Scientist: A glutamate on a helix of this target, a bacterial nucleotidyltransferase, meets both a tyrosine and an arginine from the CDR3 loop of our binder, a nanobody.

The target is: MFKAEKQILKKIIGKLKKALGNGLIAVVAFGSRVRGDFTGESDFDVLIVVRERNADILNKIINIFQEFELKTNIPFSPIVKSMKTFEKEKAYQTGFFRNIESEGVPNNSCFHIRT

The starting nanobody is: EVQLVESGGGLVQPGGSLTLSCAASGFTSSNYLLAWYRQAPGKKRELVAGISTDGKAYYMDSVKGRFTISRDNAKNSVYLQMNSLRAEDTAVYYCAAMVYGLDPPGRALRYWGQGTLVTVSS

Co-folded model of the target and the binder:
């Protein structure tokens, strides 16, 4: 993940914190851009874990990512899971959870907020 | 399946005006970002203007005050009103739509129109 992309993700996290407050549990970049095996056309995969996943929360997240996609021309792919759903992913050891776990902090500049 | 069809391009003199239209079909919801991109010969495709699901508009600096993007969700259409056109605005203009999946399938989908040519020349 490039330095400029990390800085943009920090700005997105700031907007998410302001919009969601205590409802924001975690923000995790993952996928090919974190692994370094991406092309410029690859999606920028971002997991957002929220306390409650409802229409109002989803609309706030969508609007923030739309703003940054327009400003930066980065093809974001946000994935939103409630804390309860993410705990089920962990419990079942789903492929999705294992990707998030394996792409964690040690080898990439992945951001974990409130982990 | 999603289709985006642009129209309204043509030849116009500097200082003139054009309205580009893009008709979208095949979407199952209105929750998508709509945008206009352009590509001039020998240049990379660049974002001109975009409009979010909630109607907030964004413009590249060189077109602010001259171009206006709007959307009509009832007609599934997006428009670009281009005023005070300059030679540097000559390009193929592309309509684009971006949909965030958010969960299953959990990926963003991006759709492009075929393009409409705008030529600004004396």
């Amino acid at each position: 993940m490039f330095k400029a992309e990390k800085q943009i993700l920090k700005k997105i996290i700031g907007k998410l914190k302001k919009a969601l407050g205590n409802g924001l549990i975690a923000v995790v970049a993952f996928g090919s851009r974190v692994r370094g095996d991406f092309t410029g056309e690859s999606d920028f995969d971002v997991l957002i874990v929220v306390r409650e996943r409802n229409a109002d929360i989803l609309n706030k997240i969508i609007n923030i990512f739309q703003e940054f996609e327009l400003k930066t021309n980065i093809p974001f792919s946000p994935i939103v899971k409630s804390m309860k759903t993410f705990e089920k992913e962990k419990a079942y050891q789903t492929g999705f959870f294992r990707n998030i776990e394996s792409e964690g902090v040690p080898n990439n500049s992945c951001f974990h907020i409130r982990t | 399946e999603v289709q985006l069809v642009e129209s309204g391009g043509g030849l116009v003199q500097p200082g003139g005006s054009l309205t580009l239209s893009c008709a979208a079909s095949g979407f199952t919801s209105s929750n998508y970002l709509l945008a206009w991109y352009r590509q001039a010969p020998g240049k990379k495709r660049e974002l001109v203007a975009g409009i979010s699901t909630d109607g907030k508009a964004y413009y590249m600096d060189s077109v602010k005050g001259r171009f206006t993007i709007s959307r009509d969700n009832a007609k599934n259409s997006v428009y670009l009103q281009m005023n005070s056109l300059r030679a540097e605005d000559t390009a193929v203009y592309y309509c684009a739509a971006m949909v965030y999946g958010l969960d299953p399938p959990g990926r963003a989908l991006r759709y492009w129109g075929q393009g409409t040519l705008v030529t600004v020349s004396s």

Colleague: That is the target's Glu69, numbering sequentially along each chain, with no antibody scheme. All structures and binding effects here are computed rather than measured.

Scientist: What happens with arginine 110 to threonine, in the binder's CDR3?

Colleague: Arg110 forms salt bridges with the target's Asp43 and Glu69, rests on Pro75 and hydrogen-bonds to the Phe76 backbone. The substitution is expected to reduce affinity greatly. No reliable pose emerges, but a short, neutral side chain presumably cannot reach or pair with those acids.

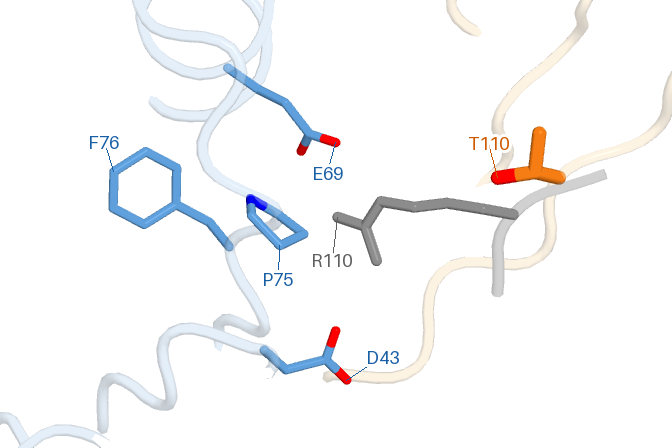
Arginine 110 to threonine near target Asp43, Glu69, Pro75 and Phe76, with the old side chain gray, the new orange and target residues blue. These views use one predicted model apiece and draw its polar contacts as dashes; the text follows the consensus of the predictions, so the two can differ.

Scientist: And tyrosine 100 to phenylalanine, in the same loop?

Colleague: Tyr100 lies against the target's Phe65, Gln66 and Pro78, hydrogen-bonding to Glu69 and the Phe65 backbone. Predicted affinity is about the same, so tyrosine stays. The pose shifts, bringing phenylalanine against target Leu58, Ile62, Pro78 and Val80. The binder's Tyr37 now bonds to Glu69, perhaps compensating for the missing hydroxyl.

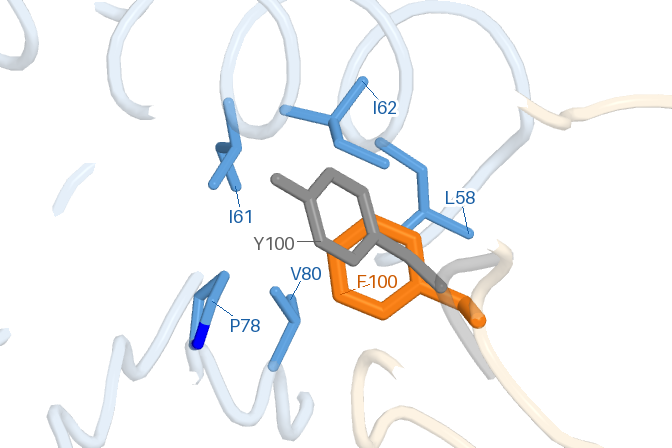
Tyrosine 100 to phenylalanine near target Leu58, Ile62, Pro78 and Val80, the old binder overlaid on the new pose.

Scientist: What about leucine 102 to tyrosine?

Colleague: This CDR3 leucine touches the target's Leu58, Ile62 and Pro78 and pairs backbone to backbone with Val80. The variant is expected to be a weaker binder. Its placement is uncertain, though a bulky ring with a polar tip may fit this hydrophobic patch poorly.

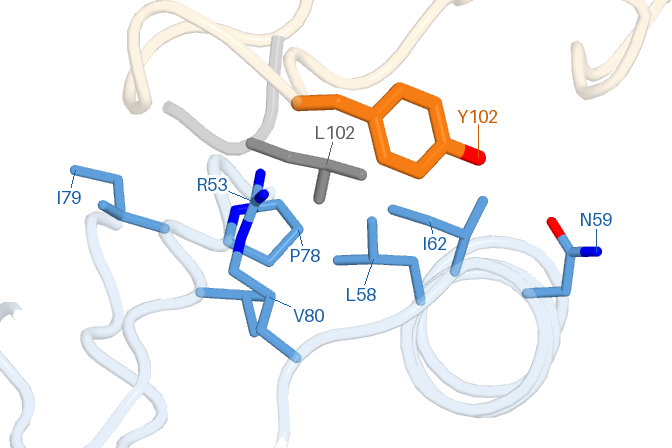
Leucine 102 to tyrosine near target Leu58, Ile62, Pro78 and Val80.

Scientist: How does tyrosine 100 to isoleucine fare, replacing the ring and its bonds to target Phe65 and Glu69?

Colleague: Affinity is expected to hold level, and the start remains the running best. The binder shifts again, with isoleucine on target Leu58, Ile62 and Val80 and its own Tyr37 bonding to Glu69. Hydrophobic contact seems to offset the lost bonds.

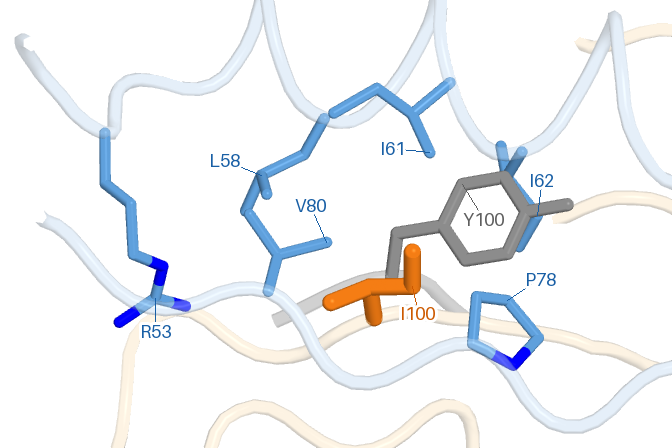
Tyrosine 100 to isoleucine near target Leu58, Ile62 and Val80, the old binder overlaid on the new pose.

Scientist: Suppose leucine 33 to proline accompanies tyrosine 100 to phenylalanine.

Colleague: Leu33, in CDR1, touches target Gln66 and Leu70, on the helix that Tyr100 bonds to. The pair makes no clear predicted difference and is not kept. In a shifted pose, proline meets target Ile62 and Gln66, and phenylalanine meets Leu58, Ile62 and Val80. The binder's Thr53 trades its bonds to Gln66 for bonding to Asn63, so the changes may cancel.

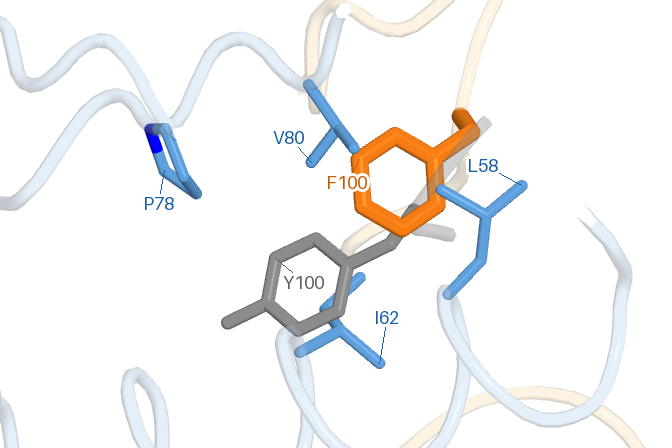
Tyrosine 100 to phenylalanine near target Leu58, Ile62 and Val80, the old binder overlaid on the double variant's pose.

Scientist: And glycine 50 to leucine, in CDR2?

Colleague: Gly50 only grazes the target's Leu70. This step is a predicted loss. There is no dependable pose to explain it, although a position without a side chain may have little room for one.

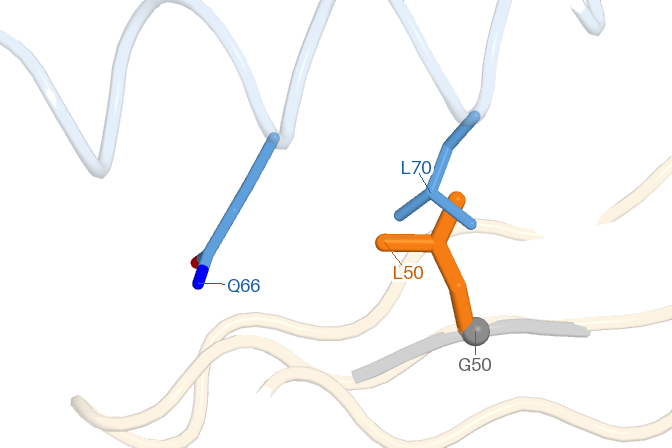
Glycine 50 to leucine near target Gln66 and Leu70, the variant overlaid on the earlier pose.

Scientist: What of arginine 110 to serine, at the position bridging target Asp43 and Glu69?

Colleague: It is expected to reduce affinity. The variant cannot be placed with confidence, but serine, like threonine, lacks the length and positive charge that probably suit this acidic spot.

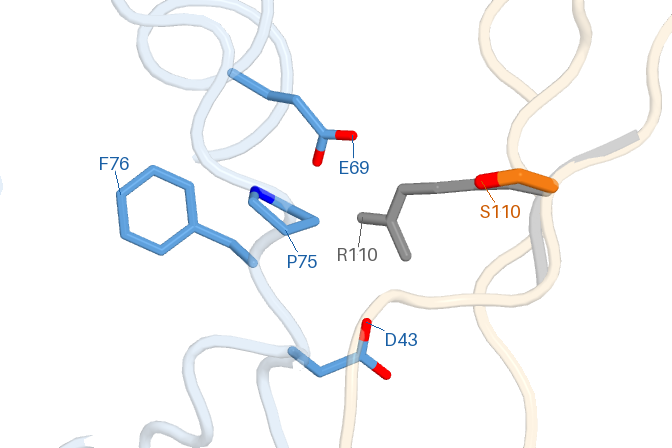
Arginine 110 to serine near target Asp43 and Glu69, the variant overlaid on the earlier pose.

Scientist: What does aspartate 54 to glutamate do?

Colleague: Asp54, in CDR2, hydrogen-bonds to the target's Asn63. The substitution is expected to enhance affinity and enters the running best. Glutamate keeps that bond and also lies against Asn63, plausibly thanks to its extra methylene. Elsewhere, the binder's Arg107 gains a salt bridge with target Asp43, and its Leu33 reaches Glu69.

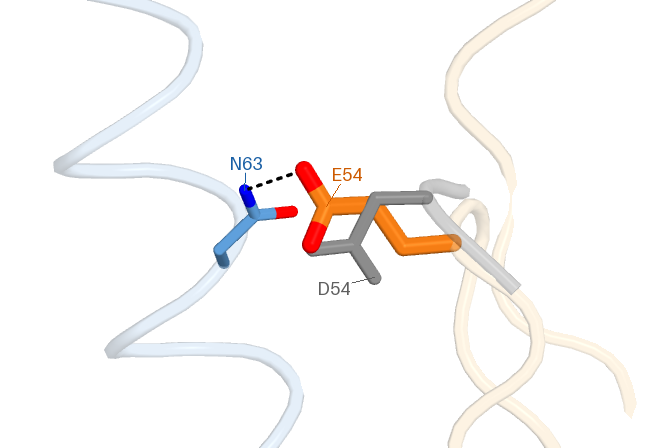
Aspartate 54 to glutamate beside target Asn63.

Scientist: With Glu54 in place, how about methionine 98 to tyrosine?

Colleague: Met98, in CDR3, hardly reaches the target's Glu69. A weaker binder is expected. Tyrosine does settle against Glu69, but the binder's Leu33, Leu102 and Ala108 lose contact with target Glu69, Pro78 and Ser77, respectively. Accommodating the ring apparently costs more than it returns.

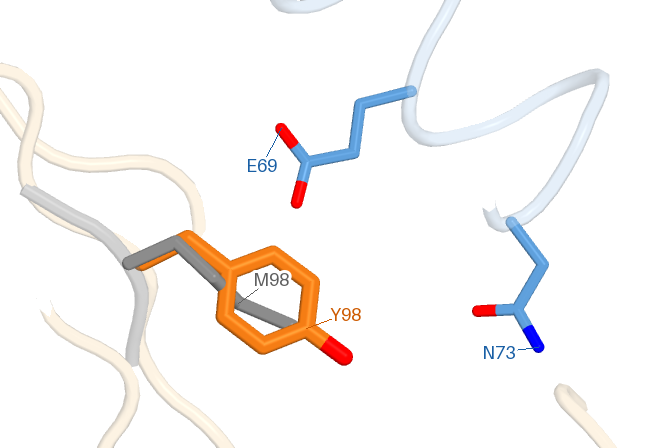
Methionine 98 to tyrosine near target Glu69 and Asn73.

Scientist: And alanine 108 to serine, further along CDR3?

Colleague: Ala108 rests on the target's strand residue Ser77 and bonds to it through its own backbone. Predicted affinity is essentially unchanged, so alanine stays. Serine still touches Ser77 and bonds to the target's Phe76 backbone, which may merely exchange one polar contact for another.

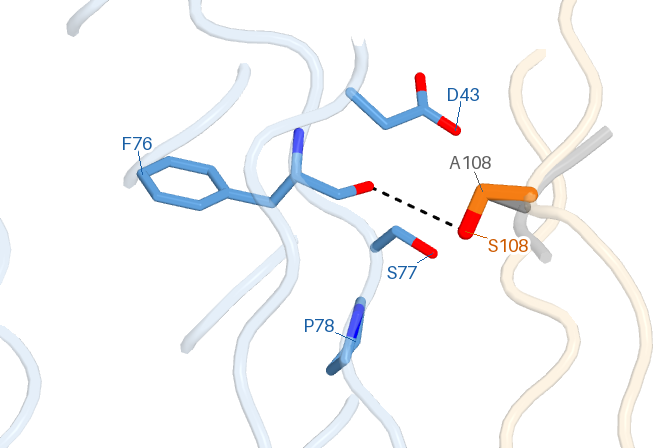
Alanine 108 to serine near target Phe76 and Ser77.

Scientist: What about tyrosine 100 to leucine?

Colleague: Here Tyr100 touches target Ile62, Phe65, Gln66 and Pro78, with its hydrogen bonds intact. The result is a predicted loss. The pose moves, leucine meets target Leu58, Ile62 and Val80, and the binder's Leu33 leaves Glu69 and Leu70. Phenylalanine and isoleucine shift similarly without a predicted penalty, but alongside Asp54, so either shape or background could matter. The contacts don't settle it.

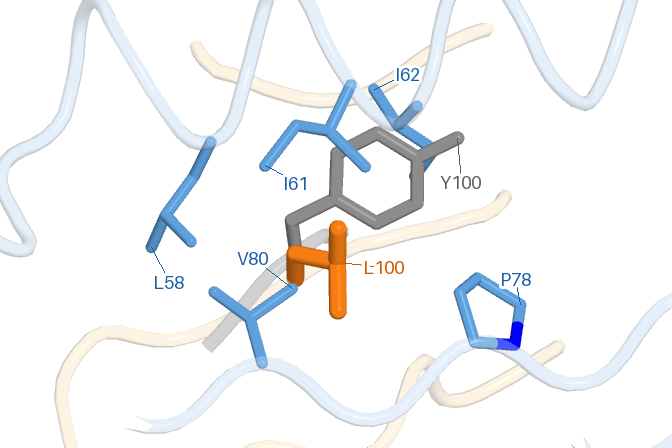
Tyrosine 100 to leucine near target Leu58, Ile62 and Val80, the old binder overlaid on the new pose.

Scientist: How does serine 52 to threonine fare?

Colleague: Ser52, in CDR2, sits against the target's Gln66. This variant is expected to be a stronger binder and becomes the running best. Threonine keeps that contact while its neighbors adjust: binder Glu54 now bonds to Asn63 through its backbone, and binder Lys56 meets target Glu67, though close to the like-charged Lys15. Some contacts elsewhere disappear. The branched side chain may steady the loop, but the contacts give no clear reason.

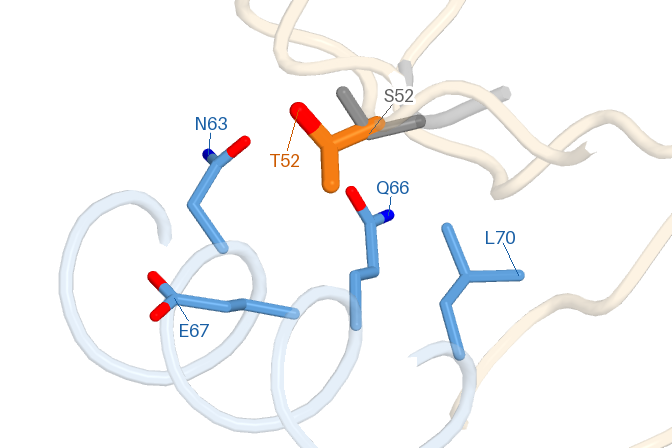
Serine 52 to threonine near target Asn63, Gln66, Glu67 and Leu70.

Scientist: Suppose isoleucine 51 to tryptophan comes with tyrosine 58 to serine.

Colleague: Both are in CDR2. Ile51 skims the target's Leu70, while Tyr58 covers Glu67, Leu70 and Lys71 and hydrogen-bonds to Glu67. Together they bring a large predicted loss, with no trustworthy pose. Serine may leave the helix uncovered, or tryptophan may distort the loop, and this step cannot separate the two.

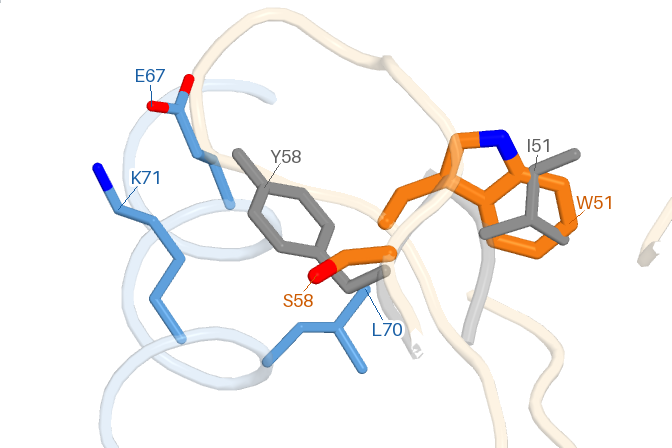
Isoleucine 51 to tryptophan and tyrosine 58 to serine near target Glu67, Leu70 and Lys71, overlaid on the earlier pose.

Scientist: And tyrosine 32 to phenylalanine, in CDR1?

Colleague: Tyr32 makes only glancing contact with the target's Gln66. No real change in affinity is expected, and tyrosine is retained. Phenylalanine is just as peripheral, suggesting that the hydroxyl contributes little.

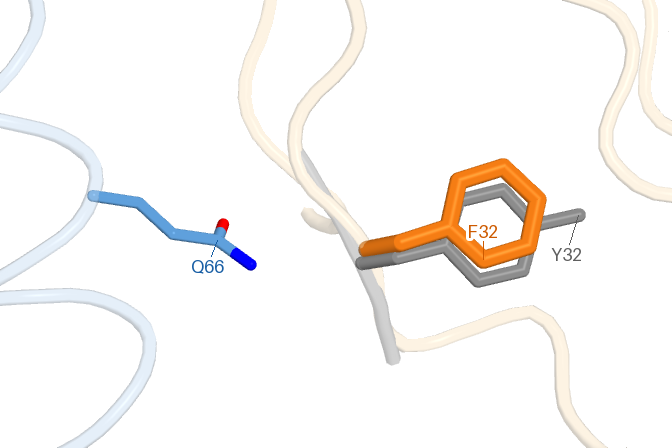
Tyrosine 32 to phenylalanine beside target Gln66.

Scientist: What does tyrosine 100 to leucine do now that Thr52 is present?

Colleague: Tyr100 still lies between the target's helix and Pro78, bonded to Phe65 and Glu69. Replacing it is expected to reduce affinity sharply. Leucine touches target Ile62 and Val80 in an altered pose. CDR3 gains strand contacts, but the binder's Thr52 and Thr53 let go of Gln66. In this background, tyrosine may help keep both loops seated at once.

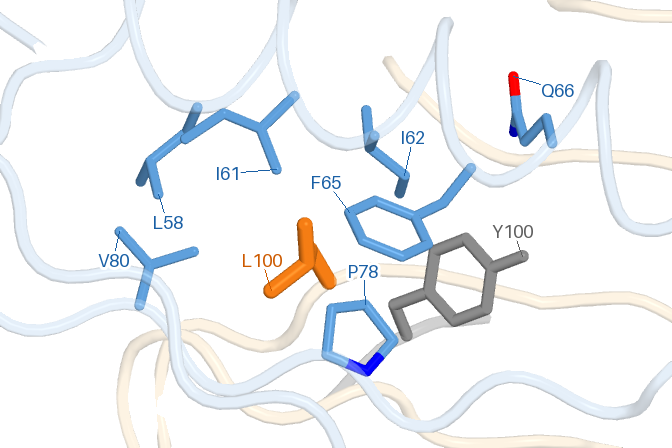
Tyrosine 100 to leucine near target Ile62, Phe65, Gln66 and Val80.

Scientist: How about threonine 52 to asparagine, where the binder meets target Gln66?

Colleague: A much weaker binder is expected. Asparagine finds no lasting contact, the binder's Thr53 loses its hydrogen bonds to Gln66, and its Asn31 leaves target Ile62. The position seems to suit a small hydroxyl side chain better than a longer amide.

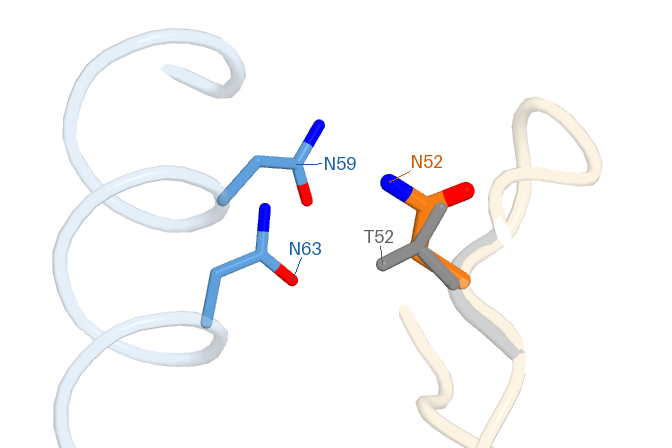
Threonine 52 to asparagine near target Asn59 and Asn63, the old binder overlaid on the new pose.

Scientist: And aspartate 103 to glutamine, in CDR3?

Colleague: Asp103 pairs with the target's Lys81 in the starting design, but in the running best it leans on Arg53. Predicted binding stays about level, so the substitution is not kept. Glutamine also leans on Arg53. The binder's Leu102 gains backbone bonds to target Pro78 and Val80, and its Pro104 meets Ile79, apparently to little net effect. The negative charge looks dispensable.

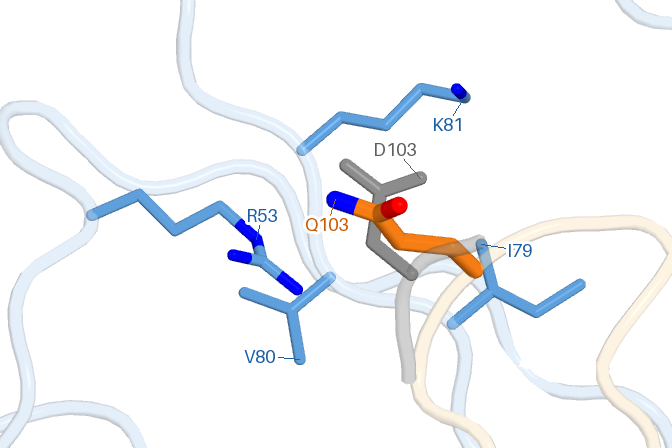
Aspartate 103 to glutamine near target Arg53, Ile79, Val80 and Lys81.

Scientist: What about glycine 101 to arginine with aspartate 103 to valine?

Colleague: In CDR3, Gly101 just brushes the target's Pro78, and Asp103 has that Arg53 contact. The pair gives a predicted gain and is carried forward. Yet arginine has no stable partner, and valine only grazes target Arg53 and Ile79. The binder's Tyr100, Leu102 and Pro104 gain contacts with target Phe76, Val80 and Ile79, respectively, while its Arg110 loses Asp43 and the Phe76 backbone. The loop may settle better along the strand, though neither substitution can take the credit alone.

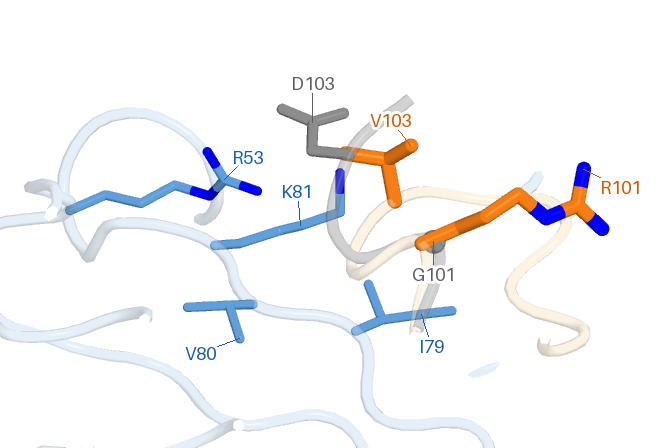
Glycine 101 to arginine and aspartate 103 to valine near target Arg53, Ile79, Val80 and Lys81.

Scientist: How does tyrosine 58 to leucine fare?

Colleague: This CDR2 tyrosine spans target Glu67, Leu70 and Lys71 and bonds to Glu67. Affinity is expected to be much the same, and tyrosine stays. Leucine keeps the Leu70 and Lys71 contacts, so nonpolar coverage probably matters more than the hydrogen bond.

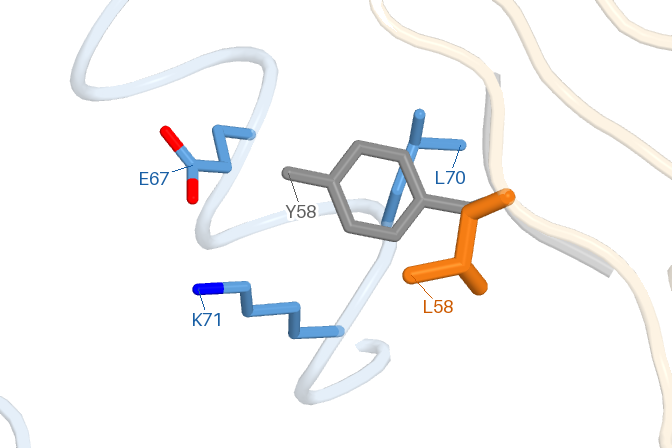
Tyrosine 58 to leucine near target Glu67, Leu70 and Lys71.

Scientist: Which design ranks highest overall?

Colleague: The one combining serine 52 to threonine, aspartate 54 to glutamate, glycine 101 to arginine and aspartate 103 to valine. It is expected to be a far stronger binder than the start, and its interface is predicted with confidence.

Its sequence is: EVQLVESGGGLVQPGGSLTLSCAASGFTSSNYLLAWYRQAPGKKRELVAGITTEGKAYYMDSVKGRFTISRDNAKNSVYLQMNSLRAEDTAVYYCAAMVYRLVPPGRALRYWGQGTLVTVSS

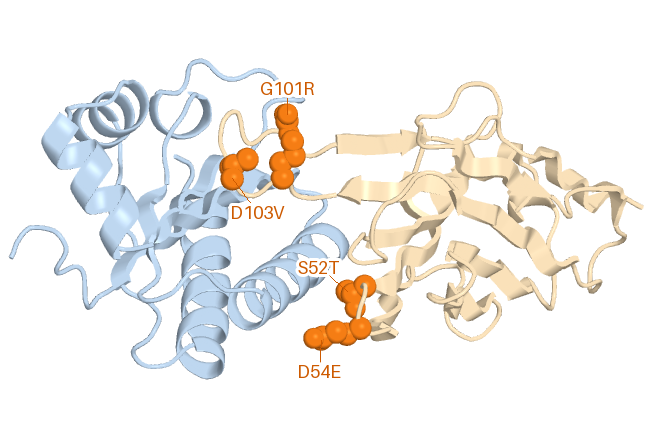
The whole final complex, with the target pale blue, the binder pale orange and side chains that differ from the start as orange spheres.

Scientist: So what does this target want from a binder?

Colleague: The predictions favor covering both its helix around Gln66 and its strand from Phe76 to Val80. On the helix side, they favor threonine at binder position 52, beside Thr53 and its bonds to Gln66, glutamate at 54 against Asn63, and tyrosine or leucine at 58 over Leu70 and Lys71.

In CDR3, they favor tyrosine at 100 and arginine at 110, both engaging the target's Glu69, and leucine at 102 on the hydrophobic patch, its backbone paired with Val80. Phenylalanine and isoleucine at 100 are tolerated in the starting background, with a different pose. Arginine at 101 and valine at 103 are supported only as a pair.

They disfavor short neutral side chains at binder position 110, leucine at 50 or 100, asparagine at 52, tyrosine at 98 or 102, and tryptophan at 51 combined with serine at 58.